Client: The target is an invasion associated locus B family protein from Thiothrix, possibly just one domain of it: MGFPYLKLVQAGLFSLLVLSLNTQAAGNIQGKRFQDWGGNCQATQQGQHCYLEQVLHDGEQKVMISVIGYLPGQKVPSMAFELPPNIHLPAGFTLSMNERPVTRFKGKCSVQRCTASFQLTTPLVQQFQKGQAATLSYLSTPNQRPVSLPLSLMGITAGLRALK

The starting binder is a nanobody: QVQLQESGGGLVQSGGSLRLSCAASRNDFDFNVMGWYRQAPGNQRELVASIDTEGDANYVDSVKGRFTISRDIAENTVYLQMNSLNPEDTAVYYCKGEEMEIYTFKTYWGKGTQVTVSS

In silico complex, binder last:
Amino acid sequence: MGFPYLKLVQAGLFSLLVLSLNTQAAGNIQGKRFQDWGGNCQATQQGQHCYLEQVLHDGEQKVMISVIGYLPGQKVPSMAFELPPNIHLPAGFTLSMNERPVTRFKGKCSVQRCTASFQLTTPLVQQFQKGQAATLSYLSTPNQRPVSLPLSLMGITAGLRALK
Amino acid sequence: QVQLQESGGGLVQSGGSLRLSCAASRNDFDFNVMGWYRQAPGNQRELVASIDTEGDANYVDSVKGRFTISRDIAENTVYLQMNSLNPEDTAVYYCKGEEMEIYTFKTYWGKGTQVTVSS
């Protein structure tokens, strides 16, 4: 009678490893790259939150962090930006594609940074998926000339699909 | 700080209706998702209904067909129309708002309004 020596034990260990990998793969977007977007996940009080991230630099300085992801139960994504402080908030923020505004939104500032966010619409998601680039614009205090920052849309379709 | 204030609760007989309202203290701040939750004594707070900026609504099965969530974006207000109430709907009802921030999301709660349905 052959001893089914390590087959059951190794199969059980592989099954437990697969279950463990499936648990760890709940954030399967972590560290993946979608052209100009990177997948990342963080723990929150309401569970794991995964998103796509893009960082714009000017030399060594971060100028803008852009994220796109889904709030719990949301069928379309929301987008958020982190920006340097000293923004003229009453003028708000404008996102443009092909030199035309596609949405306007509000933000808030602390002494360290400003942040702004909005929920996309279904038509805007479709525009993003067909586009290559957008521009974020705002006014700096006391500068009356708008600041315009590039946002790449390259890879956003694959990235958003992977978030779902 | 943004504050959420519920109103419209009260005592109603079984089969009756109530309309809850929830207003944000500021009109220059928009939530991505708003919703209603309820908590009966000894229970956990549970979702009742939620609505996004496109008007896409989600309901727990026990209130489908009886409750309707809606929002007035201009007044920064969310409503819950509650019809065909029964005693199992008795709870404190809380308004919730959600905002996406960088790397996370932020949740705001109202103080709650009591709904009591007598048999």

Consultant: All structures and binding effects discussed here are computed, not measured.

Client: Numbering each chain sequentially, binder I102 in CDR3 rests against target I65, V67, A80, F81 and E82. Would I102Y hurt binding?

Consultant: Yes, it's predicted to hurt, so the starting design remains the reference. The variant has no reliable pose to inspect. Isoleucine suits this largely nonpolar patch of strands, and a bigger ring with a polar hydroxyl may not fit.

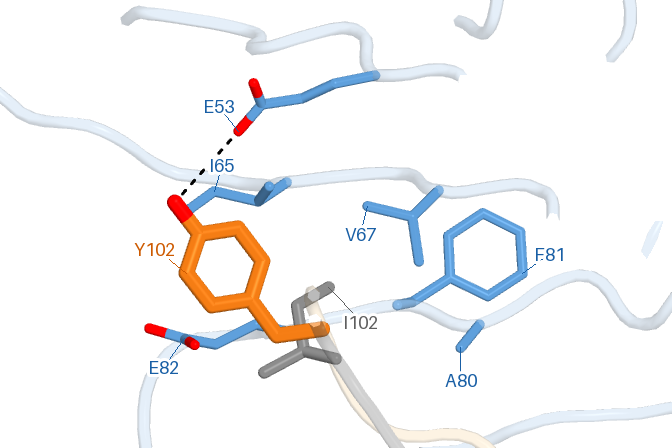
Binder swap I102Y near target I65, V67, A80, F81 and E82, with the old side chain gray, the new one orange and target residues blue. The close-ups each come from a single predicted structure, whose polar contacts are dashed; only those that persist from model to model count as bonds in the text.

Client: Binder D28 in CDR1 only grazes target K106, while binder F105 in CDR3 lies against target Q46, H49, L71 and P72. Is D28P/F105R tolerated without loss of affinity?

Consultant: No, a great deal of predicted affinity is lost, and the pose is uncertain. Proline restricts the loop's backbone, and arginine puts a charge where an aromatic ring was packed. Either could be responsible.

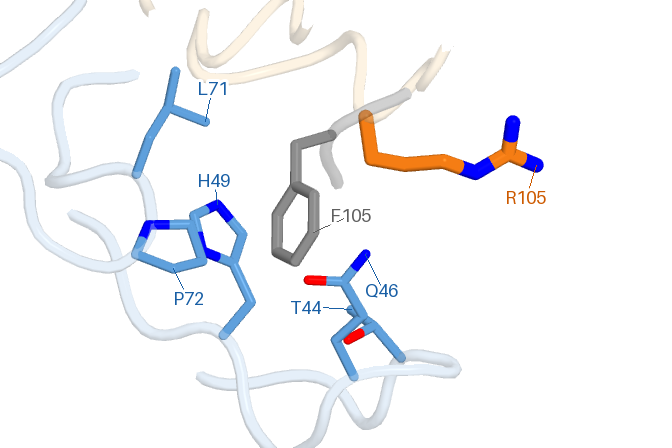
F105R, laid onto the reference pose, with target T44, Q46, H49, L71 and P72.

Client: Binder V33 in CDR1 makes only faint contact with target L71 and Q74. Could V33A weaken the interaction?

Consultant: Unlikely; it's expected to strengthen it, and V33A joins the reference. A33 packs against Q74, and binder M100 gains contact with target A80, though binder D52 stops packing against target Q119. The smaller side chain may let the surfaces settle closer together.

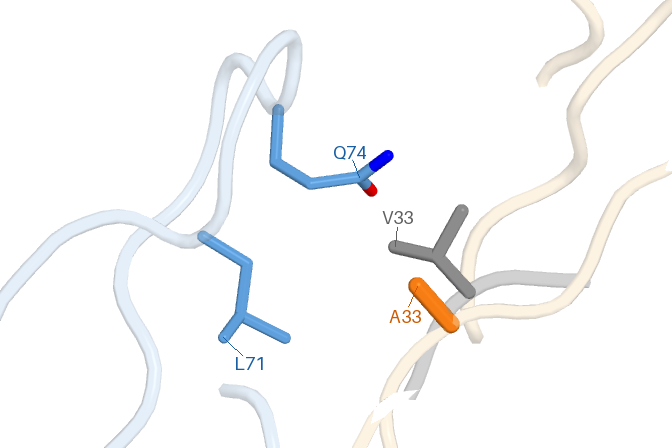
V33A beside target L71 and Q74.

Client: Binder E54 in CDR2 sits against target T121 and T122, hydrogen bonding to both the backbone and side chain of T122. Should E54L keep, gain or lose binding?

Consultant: It's predicted to lose binding by a wide margin, so E54 stays. Leucine still touches T121 but cannot make either hydrogen bond. T122 lies at the start of a helix, where exposed backbone NH groups often welcome a carboxylate, which may explain the cost.

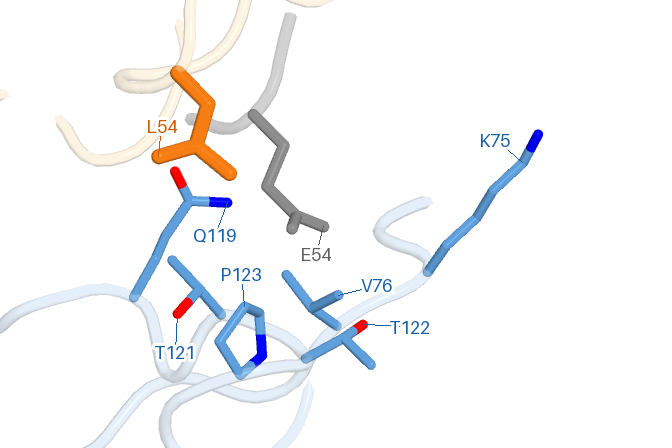
E54L with target Q119, T121, T122 and P123.

Client: Binder I102 covers the target patch around I65, V67 and F81, and binder F105 meets target Q46, H49, L71 and P72. How does I102L/F105L compare with the reference?

Consultant: It probably falls far below the reference, and no trustworthy pose emerges. Both positions stay hydrophobic, so shape seems to matter too: leucine branches differently from isoleucine and lacks phenylalanine's flat face. This step can't divide the blame between them.

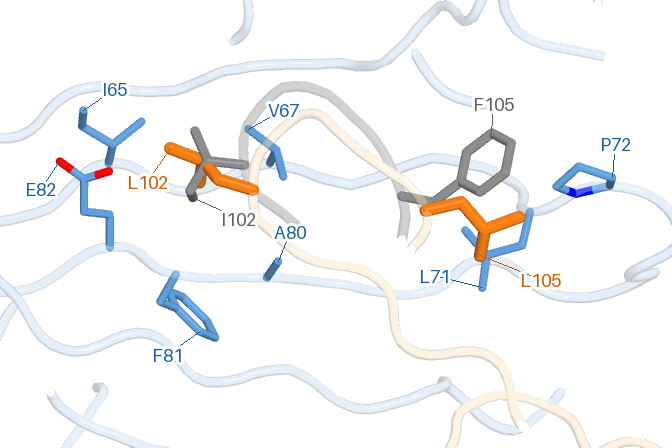
I102L/F105L with target I65, V67, L71, P72, A80, F81 and E82.

Client: Binder E98 in CDR3 just brushes target Q46, L71 and P72. Would E98M hurt how the binder sticks?

Consultant: No, it's actually predicted to help, and the reference now carries V33A/E98M. M98 packs against target L71 and Q74, while binder M100 picks up target I68. A flexible, nonpolar side chain plausibly suits the area around L71 better than a charge with no partner.

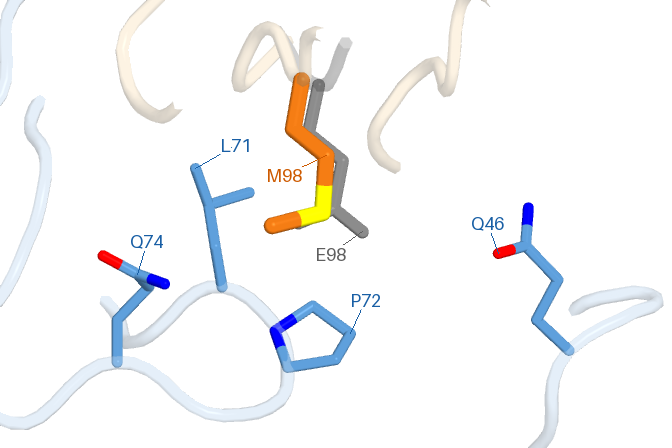
E98M with target Q46, L71, P72 and Q74.

Client: Binder N58 in CDR2 has no lasting contact with the target. Is N58D tolerated?

Consultant: Yes, with predicted affinity about unchanged, so it isn't carried forward. D58 does form a salt bridge with target K75. At the rim of an interface, such a pair may do little more than replace the interactions both charges had with water.

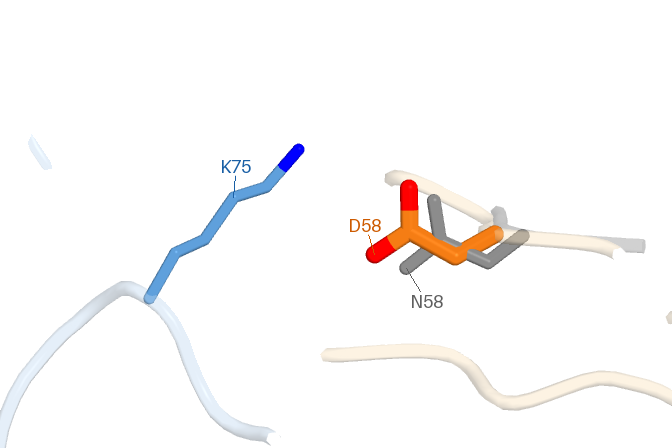
N58D and target K75.

Client: Binder D30 in CDR1 lies against target K106 and forms a salt bridge with it. Could D30E weaken the interaction?

Consultant: Unlikely; the computed binding stays similar, and the reference keeps D30. The longer glutamate retains the charge but loses the bridge and scarcely reaches K106. That suggests the bridge contributes little.

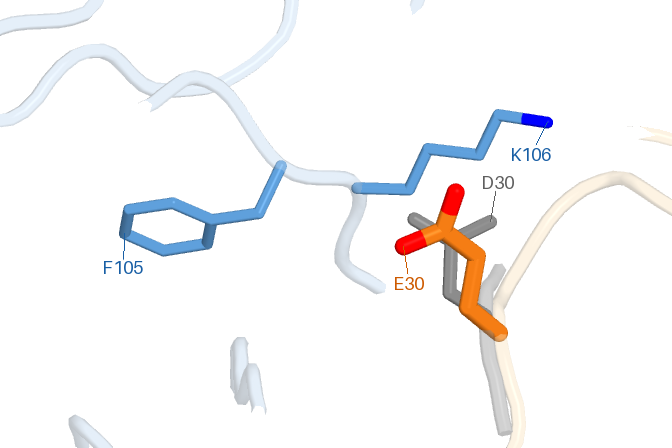
D30E near target F105 and K106.

Client: At that same partner of target K106, is D30S expected to keep, gain or lose binding?

Consultant: It's likely to keep it, leaving the reference as it is. Serine has no charge and makes only slight contact with K106. With aspartate, glutamate and serine faring alike, neither the bridge nor the negative charge looks necessary here.

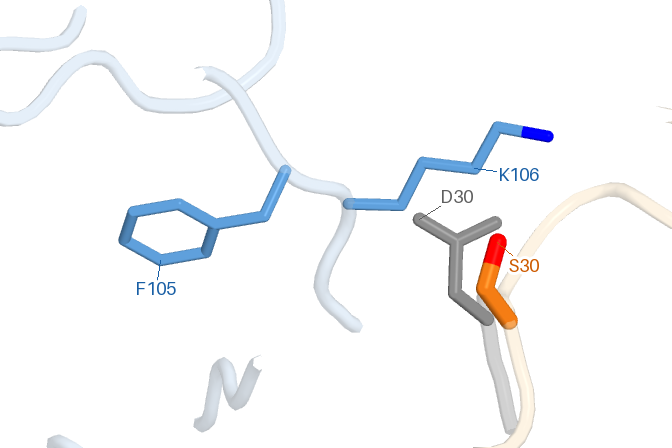
D30S near target F105 and K106.

Client: Binder Y103 in CDR3 packs against target Q42, Y51 and E53, and hydrogen bonds to E53. Evaluate Y103H against the reference.

Consultant: It probably matches the reference, which keeps Y103. Histidine gives up the packing with Q42 but still leans on Y51 and hydrogen bonds to E53. A smaller polar ring seems able to do much the same job.

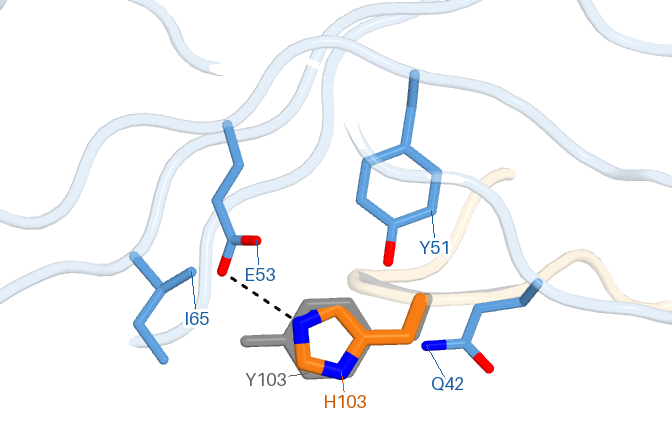
Y103H with target Q42, Y51, E53 and I65.

Client: Binder N32 in CDR1 touches target L71 and F118 and hydrogen bonds to target S117, while binder Y103 engages target Q42, Y51 and E53. Would N32F/Y103M hurt binding?

Consultant: Yes, it's predicted to hurt badly, and neither swap is kept. F32 contacts L71 and Q119, M103 packs only against Y51, and the hydrogen bonds to S117 and E53 both disappear. Binder M98 also loses target L71, and binder M100 loses target I68 and G69. The bulky ring at 32 may displace its neighbors, but the swap at 103 could contribute as well.

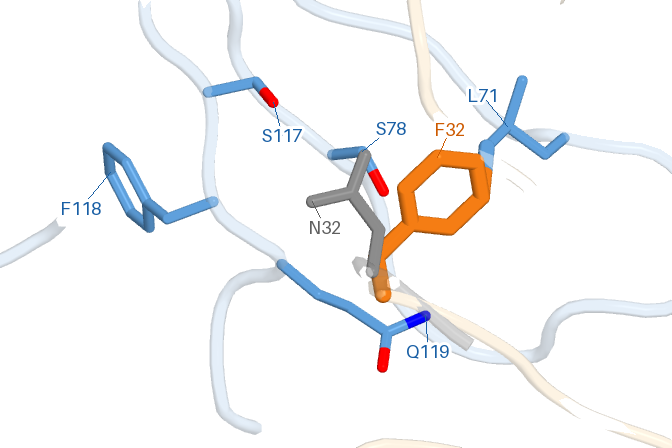
N32F with target L71, S78, S117, F118 and Q119.

Client: Binder D52 in CDR2 now only skims target Q74 and Q119. Is D52G tolerated without loss of affinity?

Consultant: Yes, predicted affinity is about level, and D52 stays. Glycine hardly touches Q119. Binder T53 loses its packing and backbone hydrogen bond with Q119, binder E54 loses its bond to the backbone of target T122, and binder M100 gains target M79. These contacts don't readily explain why the losses cost so little.

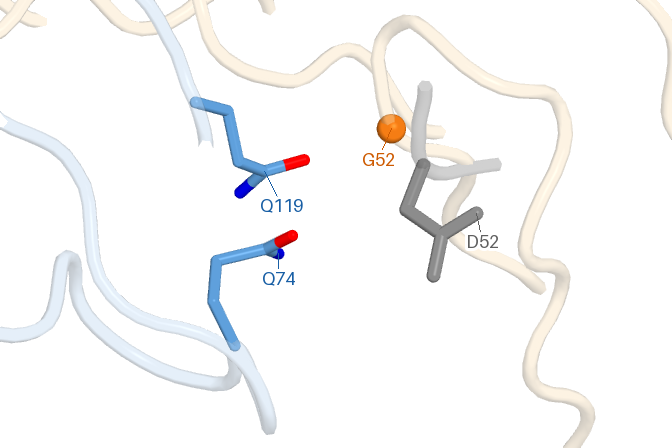
D52G with target Q74 and Q119.

Client: Back to binder Y103, with its packing against target Q42, Y51 and E53 and its hydrogen bond to E53. Could Y103K weaken the interaction?

Consultant: Unlikely; it's modelled as similar, so the reference is unchanged. Lysine packs against Y51, and binder M100 loses target I68. No hydrogen bond or salt bridge to E53 appears, though a positive charge near that acid may offer some compensation. An aromatic ring seems optional here.

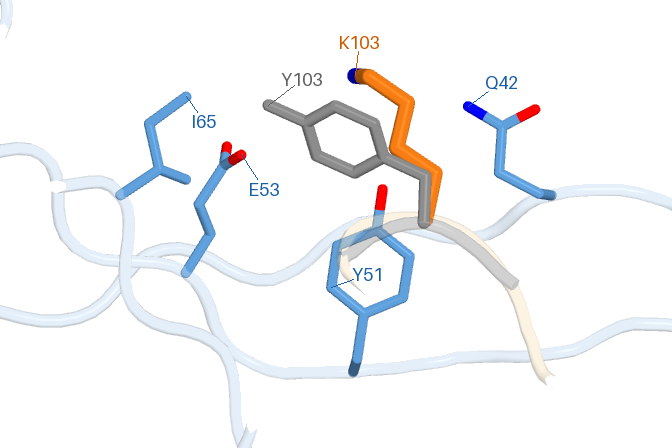
Y103K with target Q42, Y51, E53 and I65.

Client: The ring of binder F105 sits among target Q46, H49, L71 and P72. Should F105S keep, gain or lose binding?

Consultant: It's expected to lose a great deal, so F105 stays. Serine barely reaches L71 and P72. Binder M100 and Y103 pick up target V67 and binder D52 regains target Q119, but binder E54 loses a hydrogen bond to target T122. This lone swap suggests the ring's packing is important, in keeping with both earlier pairs that replaced it.

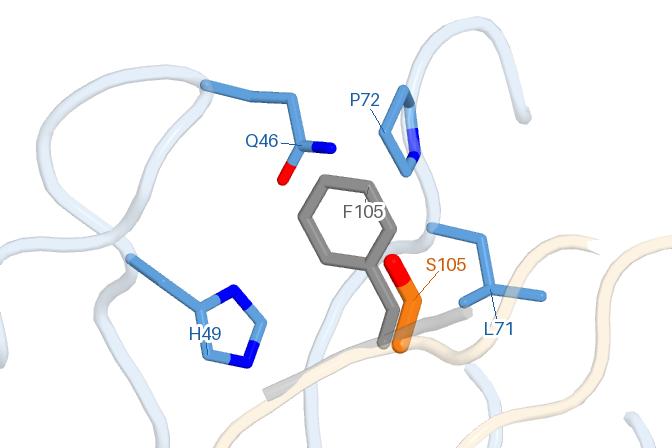
F105S with target Q46, H49, L71 and P72.

Client: Binder T53 in CDR2 rests on target Q119 and hydrogen bonds to it through the backbone. The binder's own K106, in CDR3, sits near the like charge of target K108. How does T53V/K106L compare with the reference?

Consultant: It probably outperforms the reference, and both swaps are carried forward. V53 keeps its hold on Q119 and adds packing against target T121. L106 only grazes K108, and binder E101 gains a salt bridge with target R113, while binder M100 loses target I68. Extra nonpolar contact and relief of charge repulsion are both plausible causes, but neither swap is tested alone.

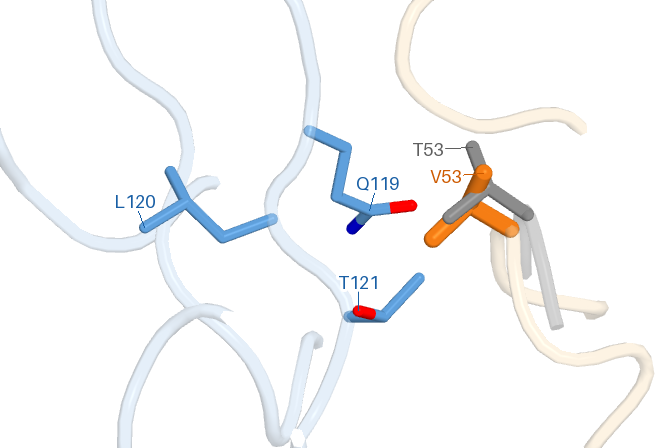
T53V with target Q119, L120 and T121.

Client: Binder E54 still packs against target T121 and T122 and hydrogen bonds to the backbone and side chain of T122. Would E54V hurt binding?

Consultant: Yes, the predicted damage is large, and E54 is retained. Valine touches only T121, and neighboring binder V53 loses its own contact with that residue. Two nonpolar side chains of different sizes now fare similarly, pointing to glutamate's polar grip on T122 as the missing feature.

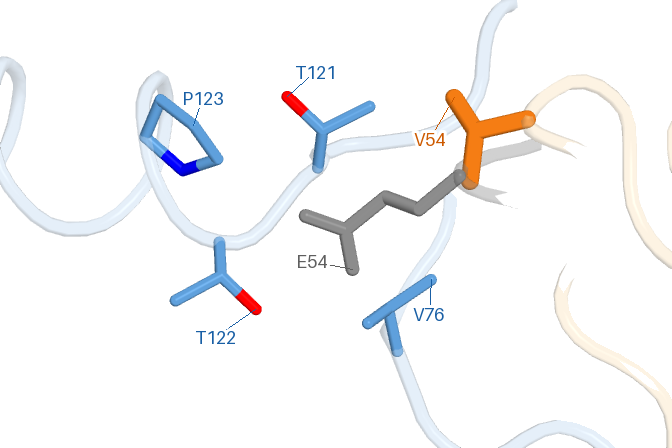
E54V with target V76, T121, T122 and P123.

Client: In the current reference, binder Y103 lies against target Y51 and E53 and hydrogen bonds to E53. Is Y103L tolerated without loss of affinity?

Consultant: No, predicted affinity drops, and Y103 stays. Leucine makes only glancing contact with target Q42, H49 and Y51, and none with E53. Tyrosine, histidine and lysine all pack against Y51 and carry a polar group, which may be what this site prefers. Methionine also reaches Y51, but its pairing with N32F leaves its own effect unknown.

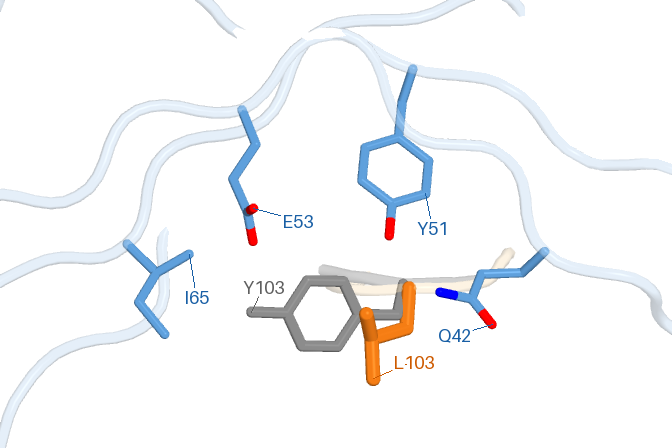
Y103L with target Q42, Y51, E53 and I65.

Client: Which design is best overall?

Consultant: The one carrying V33A/T53V/E98M/K106L. It is predicted to bind far better than the start, with a confidently modelled interface: QVQLQESGGGLVQSGGSLRLSCAASRNDFDFNAMGWYRQAPGNQRELVASIDVEGDANYVDSVKGRFTISRDIAENTVYLQMNSLNPEDTAVYYCKGMEMEIYTFLTYWGKGTQVTVSS

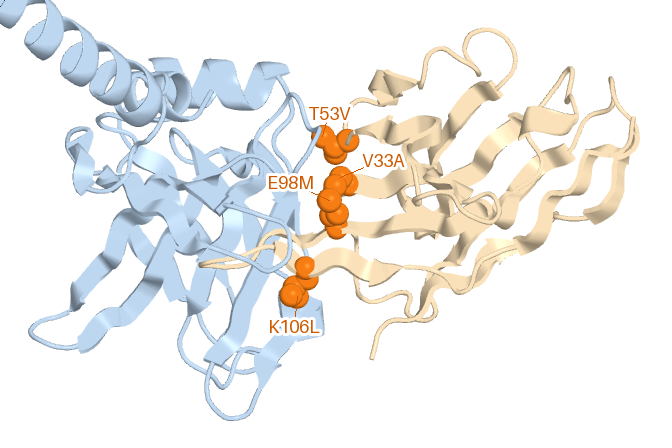
The whole final complex, with the target pale blue, the binder pale orange and side chains that differ from the start as orange spheres.

Client: What does this target want from a binder?

Consultant: The predictions favor a closely fitted, hydrophobic CDR3. That means isoleucine at binder 102 against target I65, V67, A80 and F81, phenylalanine at 105 against target H49, L71 and P72, and methionine at 98 beside target L71. Binder 103 does best with a side chain that reaches target Y51 and has a polar group. Binder M100 packs centrally, and binder E99 and E101 pair with target K108, E101 also with R113, though these three are never varied.

Outside CDR3, the predictions favor glutamate at binder 54 to hydrogen bond with target T122, and a small alanine at 33. Valine at 53 and leucine at 106 are favored as a pair. Binder 30, 52 and 58 look forgiving, and salt bridges at 30 or 58 bring no clear predicted gain.

They argue against nonpolar replacements at 54, tyrosine at 102, leucine at 103 and giving up the ring at 105. Bulk at 32 is suspect too, though that evidence comes only from a paired swap.